The starting design is a 65-residue minibinder with three helices, modelled against an expansin-like EG45 domain-containing protein from Pseudogymnoascus.

Starting design: QDELEELLEEFREFMKEAGFGEEDFASMFNFNPDDALDPEDRRRLLEQAESQFKLFKEADEKNAQ

Target: MRTDFIAALLATAATYTTASAIPRHESRNTCPNIPTFRATDYNWGCSPGGCGSNFKLAAAAGYREGAPGFNVQCSPIFIQQLWVPCRNADGSELPATSRVEAIWTQGPDYERQFLGVAHIYLREDGKTVNATARTDILPVRGAPMQFLFPVTIIS

A model of the two together, with the target as the first chain:
Amino acid sequence: MRTDFIAALLATAATYTTASAIPRHESRNTCPNIPTFRATDYNWGCSPGGCGSNFKLAAAAGYREGAPGFNVQCSPIFIQQLWVPCRNADGSELPATSRVEAIWTQGPDYERQFLGVAHIYLREDGKTVNATARTDILPVRGAPMQFLFPVTIIS
Amino acid sequence: QDELEELLEEFREFMKEAGFGEEDFASMFNFNPDDALDPEDRRRLLEQAESQFKLFKEADEKNAQ
């Protein structure tokens, strides 16, 4: 049986062209209950020296109580498998009070790859919060154009 | 088998109850709905959907308290 749910969802998404202009902060009644980062414009490529990726990552202010929003560009590198600072769209560094890091790494069985992202921000009371999320890279057909990172780790 | 369809239906309903829009669920998967998936592609999609669903359930639990 083919994936009628996904087909219907994709077709529905195509019919919501005007709804894509609605600002997130104005849709309070429909805001998700799960803190989530949105990735868009995902792309990746490999050379003999390794693989790199690029994507935009965003979250609205208040995605968790007291959290600042962000809209950044992330470029994690697979060969190093280290956390890489994300940057503003113009390439400048993020402030220490609200910064984002990303990692592209491989699971222990080498068959699955992971993207991890972390929003590290300073609360008004002076404590630093690390909100971390991960998701698998979907391998079935090309890279996804966008995907979601549910926040699963708060420290 | 129908494991993938059952999982995706359960996952979709979970996302809807959590307040996500239909386009949010669709954005997690990138494939042409008219394409037939061979058994290996279906297996990979099932594994991906299971992992994603687990992550969203974990996030829901962590952020409920």
């Amino acid at each position: 049986m083919r994936t009628d749910f996904i087909a219907a969802l994709l077709a529905t998404a195509a019919t919501y062209t005007t709804a894509s202009a609605i600002p997130r902060h104005e849709s309070r009644n429909t805001c998700p209950n799960i803190p989530t980062f949105r990735a868009t414009d995902y792309n990746w490529g490999c050379s003999p020296g390794g693989c790199g990726s690029n994507f935009k990552l965003a979250a609205a202010a208040g995605y968790r109580e007291g959290a600042p929003g962000f809209n950044v560009q992330c470029s994690p590198i697979f060969i190093q498998q280290l956390w890489v600072p994300c940057r503003n769209a113009d390439g400048s560094e993020l402030p220490a009070t609200s910064r984002v890091e990303a990692i592209w790494t491989q699971g222990p069985d080498y068959e699955r790859q992971f993207l991890g992202v972390a929003h590290i921000y300073l609360r008004e009371d002076g404590k630093t919060v690390n909100a971390t999320a991960r998701t698998d890279i979907l391998p079935v057909r090309g890279a996804p154009m966008q995907f979601l990172f549910p926040v699963t780790i708060i420290s | 088998q129908d494991e993938l369809e059952e999982l995706l239906e359960e996952f979709r309903e979970f996302m809807k109850e959590a307040g996500f829009g239909e386009e949010d669920f669709a954005s997690m998967f990138n494939f042409n709905p008219d394409d037939a998936l061979d058994p290996e592609d279906r297996r990979r999609l099932l594994e991906q959907a299971e992992s994603q669903f687990k992550l969203f359930k974990e996030a829901d639990e962590k952020n409920a308290q």

Nothing here rests on measurement: every structure and every effect on binding is predicted.

The binder's F14 and A18 on helix 1, and F20 in the following loop, gather around target I34. Helix 2 lies by target R38, Q146 and L148. Helix 3 runs across target R134 to L138 and L148 to T152, stretches that include two strands.

The first variant changes D to G at position 2, which has no lasting target contact, and F to E at position 20, whose ring rests against target P32, I34, T36 and L148. Versus the starting design, it is predicted to bind worse and is dropped. E20 only grazes target N33 and I34, the binder shifts, and its D24 loses a salt bridge to target R38. A carboxylate probably suits this largely nonpolar patch poorly.

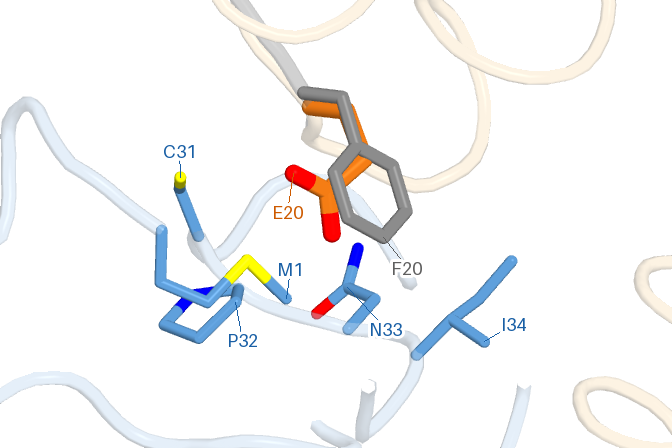
F to E at position 20 near target P32, N33 and I34, with the old side chain gray, the new one orange and target residues blue. Dashes in these pictures mark polar contacts in a single prediction; the text follows the consensus of the predictions, so the two can differ.

Next come G to V at position 19, a loop residue brushing target C31 and P32, and Q to T at position 52, which hydrogen-bonds from helix 3 to target T135. Predicted binding is greatly weakened, and no reliable pose emerges. Valine may strain the loop, or threonine may fall short of its partner.

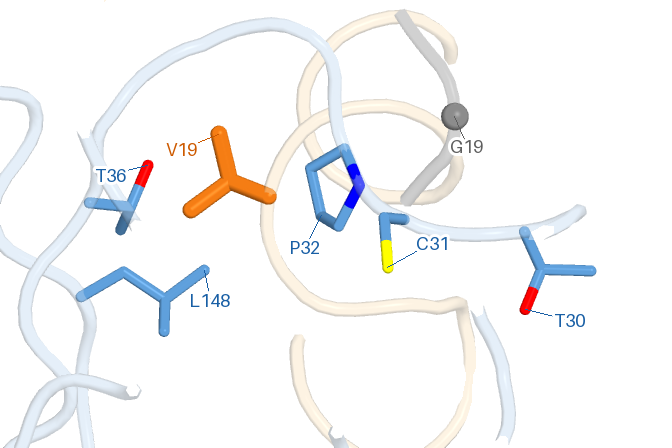
G to V at position 19, overlaid on the earlier pose near target C31 and P32.

Another variant changes M to N at position 28, on helix 2 against target L148, and F to I at position 31, a loop residue against target I6. Under these mutations, modelled binding is better, and both are carried forward. The binder shifts, N28 only skims target L148, and I31 has no stable partner. These reduced contacts do not explain the gain.

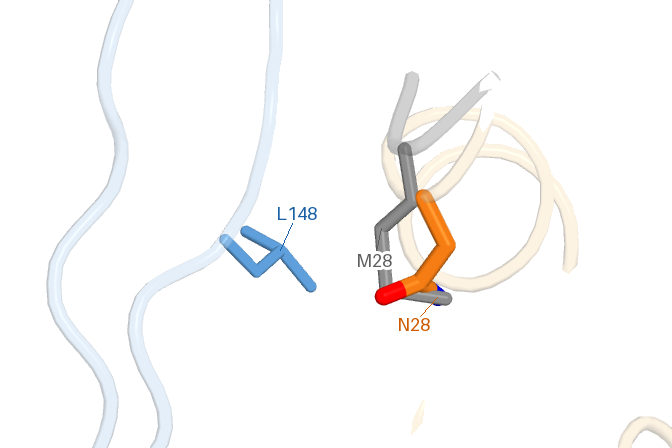
M to N at position 28, beside target L148.

In that design, loop residue N30 hydrogen-bonds to the backbone of target L138, while E47 on helix 3 makes no lasting contact. With N to T at position 30 and E to D at position 47, the variant seems in the prediction to bind more strongly, and becomes the best design so far. T30 lightly touches target I137 and L138, and D47 approaches target R112. Binder S27 and Q48 gain packing with target F147 and I137 respectively, and binder Q52 bonds to the backbone of target D136. This broader fit may be the benefit, though neither mutation can be credited alone.

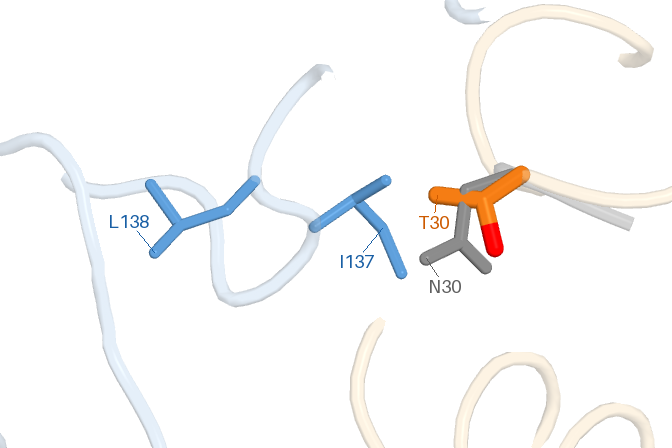
N to T at position 30, near target I137 and L138.

F to M at position 14 and F to V at position 20 replace two rings that meet target I34. The computed change in binding is a large decrease. M14 loses steady contact, V20 just reaches target L148, and the pose moves. Together with the earlier glutamate at 20, this suggests that the patch needs aromatic bulk.

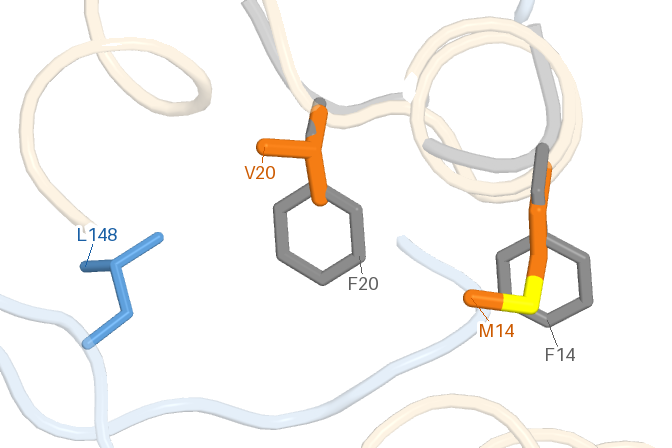
F to V at position 20 and F to M at position 14, with target L148.

N to H at position 63 alters the end of helix 3, where asparagine bonds to the backbone of target N33 and leans on target P35. The predicted effect is about neutral, and N63 stays. Histidine keeps both contacts, probably because it too can donate a hydrogen bond.

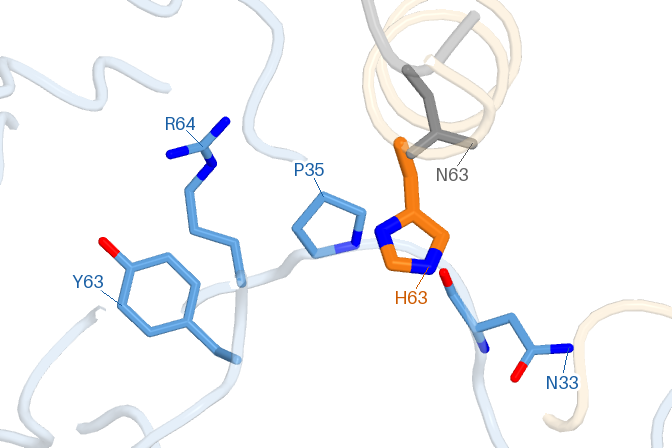
N to H at position 63, with target N33, P35 and R64.

T to G at position 30 removes a side chain that skims target I137 and L138. Versus the best design so far, this variant is expected to bind worse. G30 grazes target F5, G142 and P144, and the contacts recently gained by binder S27, Q48 and Q52 disappear. A more flexible loop may hold the neighboring helices less well.

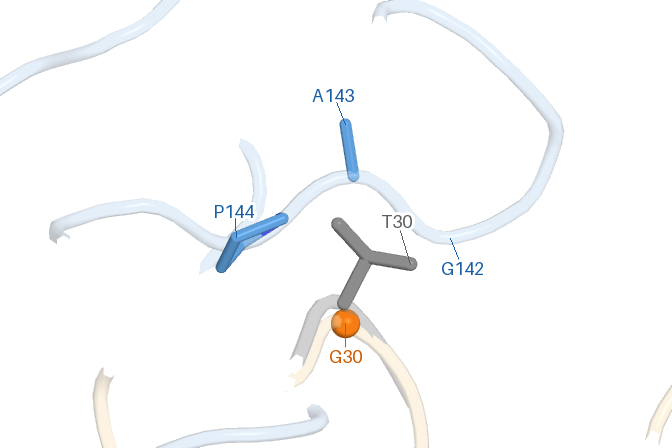
T to G at position 30, near target G142, A143 and P144.

N to F at position 28 puts a ring where asparagine now lightly touches target I137. Binding is predicted to be much weakened. F28 merely brushes target L148, the binder shifts, and its Q48 and Q52 come off target I137. The ring may be too bulky for the existing arrangement.

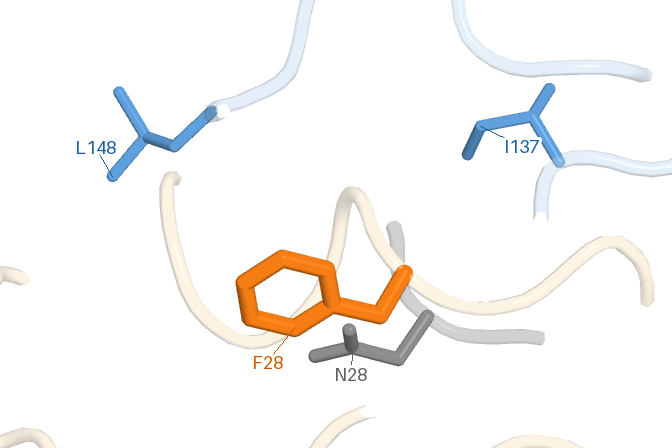
N to F at position 28, with target I137 and L148.

Binder Q52 now bonds to target T135 and the D136 backbone and lies against target I137, while binder D60 contacts target I34. Under Q to R at position 52 and D to E at position 60, modelled binding is essentially unaffected, and neither is kept. R52 still bonds to target T135 and finds the backbone of target L148, while E60 stays on target I34. One backbone bond may compensate for the other.

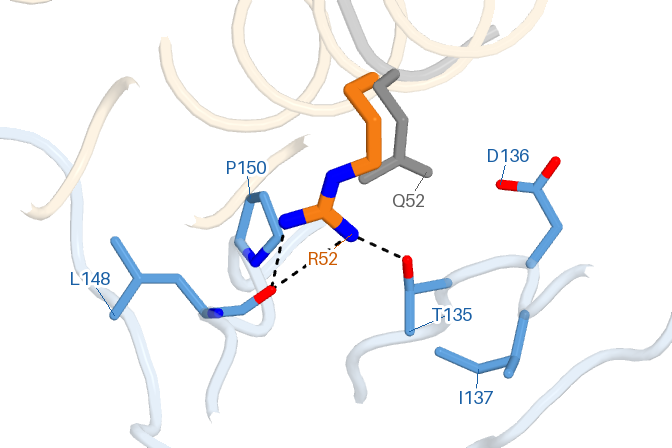
Q to R at position 52, with target T135, D136 and L148.

Q to E at position 52 turns the same bonding amide into a carboxylate. This variant appears to bind far less strongly in the prediction, with no dependable pose. Glutamate has nearly the same shape, but its side chain cannot donate a hydrogen bond and brings negative charge near target D136, either of which could explain the loss.

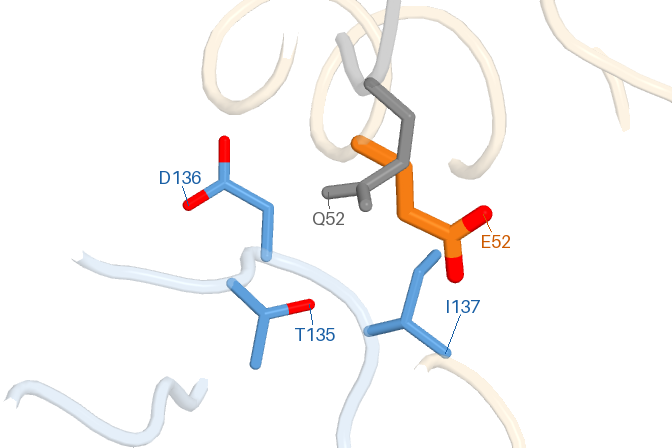
Q to E at position 52, overlaid on the earlier pose by target T135, D136 and I137.

The next variant pairs Q to E at position 52 with N to L at position 28, replacing two neighbors of target I137. Computed binding decreases sharply, and the binder cannot be placed with confidence. The glutamate was enough for this on its own, so little can be said about leucine.

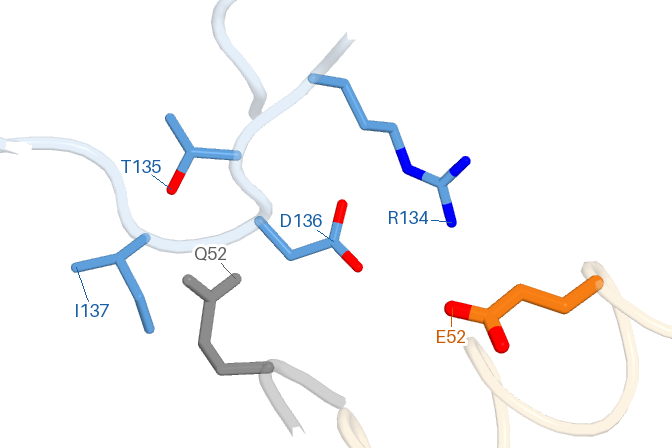
Q to E at position 52, overlaid on the earlier pose by target R134 to I137.

F to L at position 29 changes a loop residue grazing target I137 and P144, and L to E at position 55 changes a helix 3 residue resting on target R134. The predicted effect is strongly unfavorable, leaving no trustworthy pose. Despite the nearby arginine, position 55 may need nonpolar packing more than charge, though losing the F29 ring could also matter.

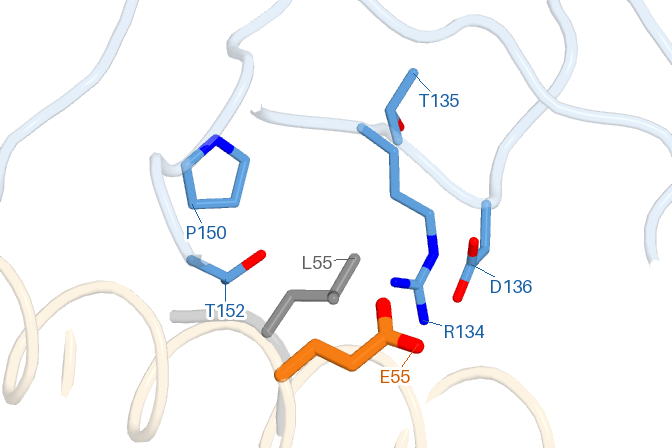
L to E at position 55, overlaid on the earlier pose near target R134, D136 and P150.

A to R at position 59 replaces a methyl group on helix 3 that sits against target P150. Versus the best design so far, it is predicted to bind far worse, without a reliable placement. The helix probably lies too close to the strand to admit a long, charged side chain.

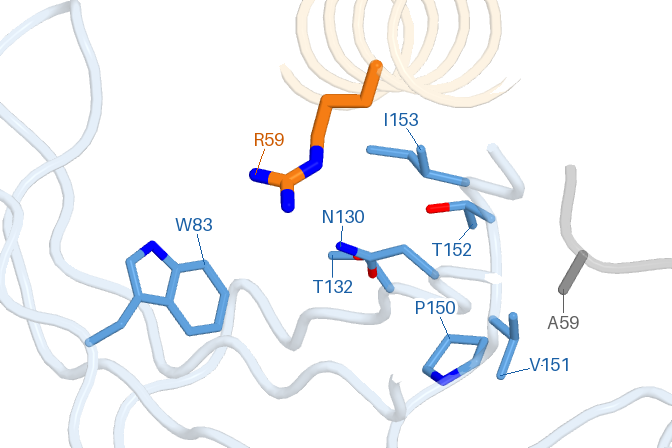
A to R at position 59, overlaid on the earlier pose near target P150, V151 and T152.

L to I at position 55 moves the branch in the side chain resting on target R134. Predicted binding is about unchanged, and L55 stays. Isoleucine keeps that contact and adds target T135, D136 and P150. Either aliphatic residue seems adequate, and the extra contacts bring no clear gain.

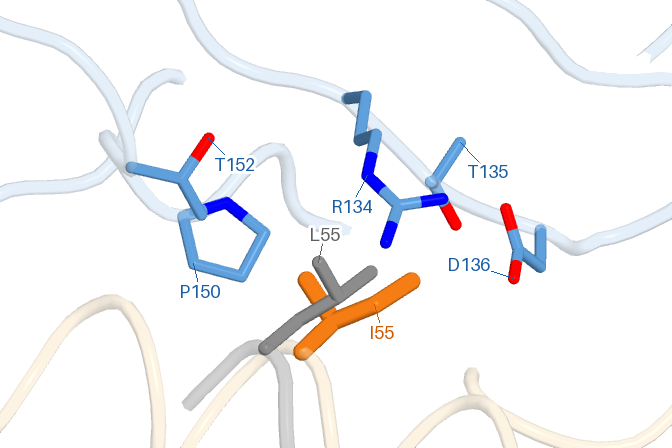
L to I at position 55, with target R134, T135, D136 and P150.

K to L at position 62 replaces a lysine lying against target T152 late in helix 3. Under this mutation, modelled binding is better, making this the best design so far. L62 spreads over target V151, T152 and I154. It likely covers this mostly nonpolar surface without the cost of partly burying a charge.

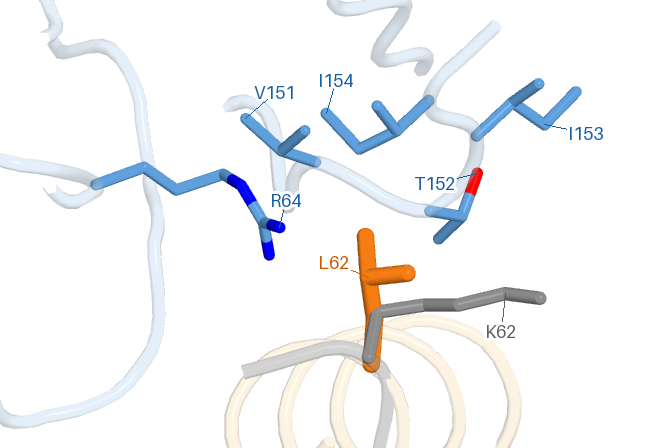
K to L at position 62, with target V151, T152 and I154.

F to L at position 14, against target I34, comes with T to L at position 30, which skims the target loop between I137 and A143. This variant seems to bind less strongly in the model. L14 keeps target I34 and L30 settles on target A143 and P144, but binder S27 leaves target F147 and binder Q52 leaves target I137. Either the lost ring or the larger loop residue could be responsible.

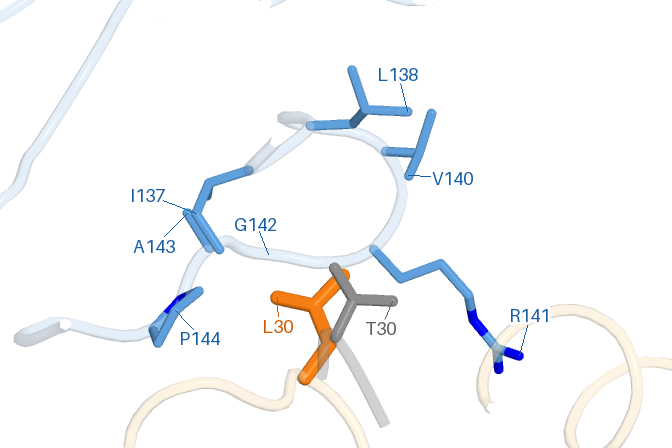
T to L at position 30, with target I137, L138, A143 and P144.

G to K at position 19, beside target P32, is combined with F to V at position 56, whose ring on helix 3 covers target L148 and P150. The expected change in binding is a large decrease, and the pose is uncertain. Valine may leave a gap over the strand, or the loop may depend on glycine.

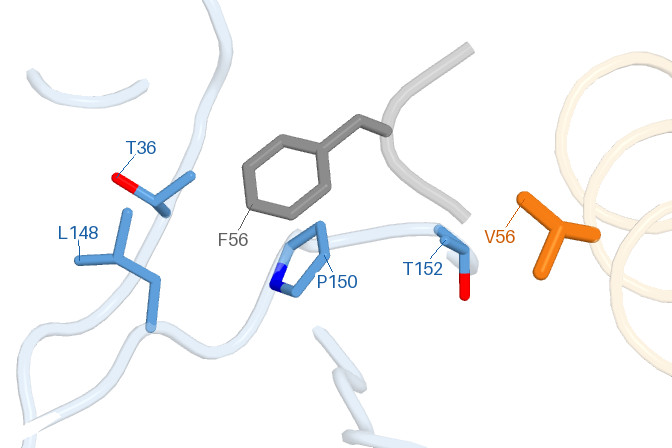
F to V at position 56, overlaid on the earlier pose near target L148 and P150.

G to I at position 19 changes only the glycine beside target P32. Its predicted effect is strongly unfavorable, with no convincing pose. All three variants replacing this glycine fare alike, suggesting that the turn after helix 1 needs its unusual backbone angles or lacks room for a side chain.

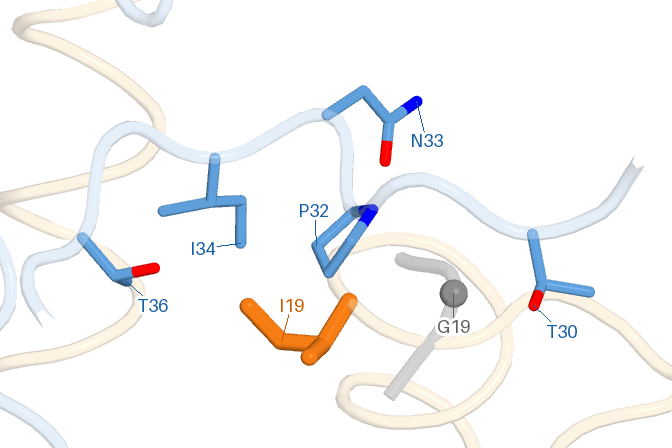
G to I at position 19, overlaid on the earlier pose near target P32, N33 and I34.

F to M at position 56 replaces the ring over target L148 and P150, and E to N at position 58 alters a helix 3 contact with target T152. Versus the best design so far, the pair is predicted to bind far worse. The binder shifts, M56 retains only target L148, and N58 bonds to the backbone of target P32. Losing the flat ring plausibly unseats the helix, but its role is not isolated.

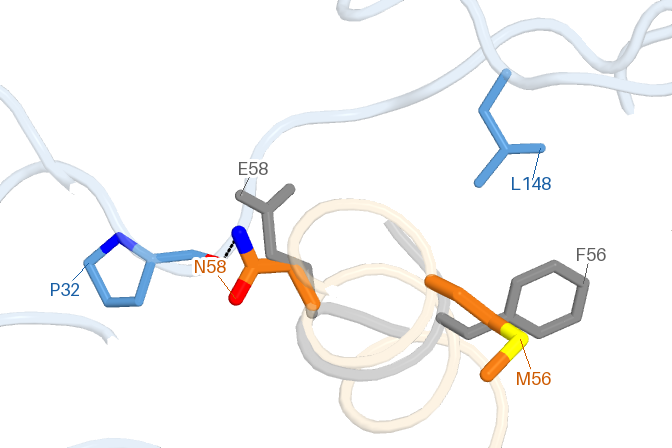
F to M at position 56 and E to N at position 58, with target P32 and L148.

The best design overall carries M to N at position 28, N to T at position 30, F to I at position 31, E to D at position 47 and K to L at position 62. It is predicted to bind far better than the start, with a confidently modelled interface in which binder D47 forms a salt bridge to target R112.

Final design: QDELEELLEEFREFMKEAGFGEEDFASNFTINPDDALDPEDRRRLLDQAESQFKLFKEADELNAQ

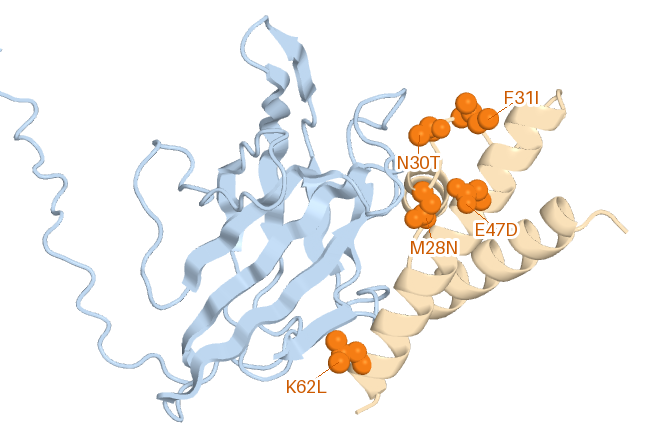
The final complex, with the target pale blue, the binder pale orange and side chains that differ from the start as orange spheres.

Against this target, the predictions favor nonpolar cover in three places: aromatic F14 and F20 around target I34, F56 and a small A59 over target P150, and leucine at 62 against target V151 to I154. The evidence for the rings comes only from paired mutations. Binder position 55 accepts leucine or isoleucine against target R134.

The favored polar contacts are a hydrogen-bond donor with reach at 52 (glutamine or arginine) for target T135, and asparagine or histidine at 63 for the backbone of target N33. Aspartates at 24 and 47 pair with target R38 and R112. Between helices 1 and 3, the predictions prefer glycine at 19 and modest polar residues at 28 and 30. They argue most directly against glutamate at 52, arginine at 59, phenylalanine at 28, glycine at 30 and a bulky side chain at 19.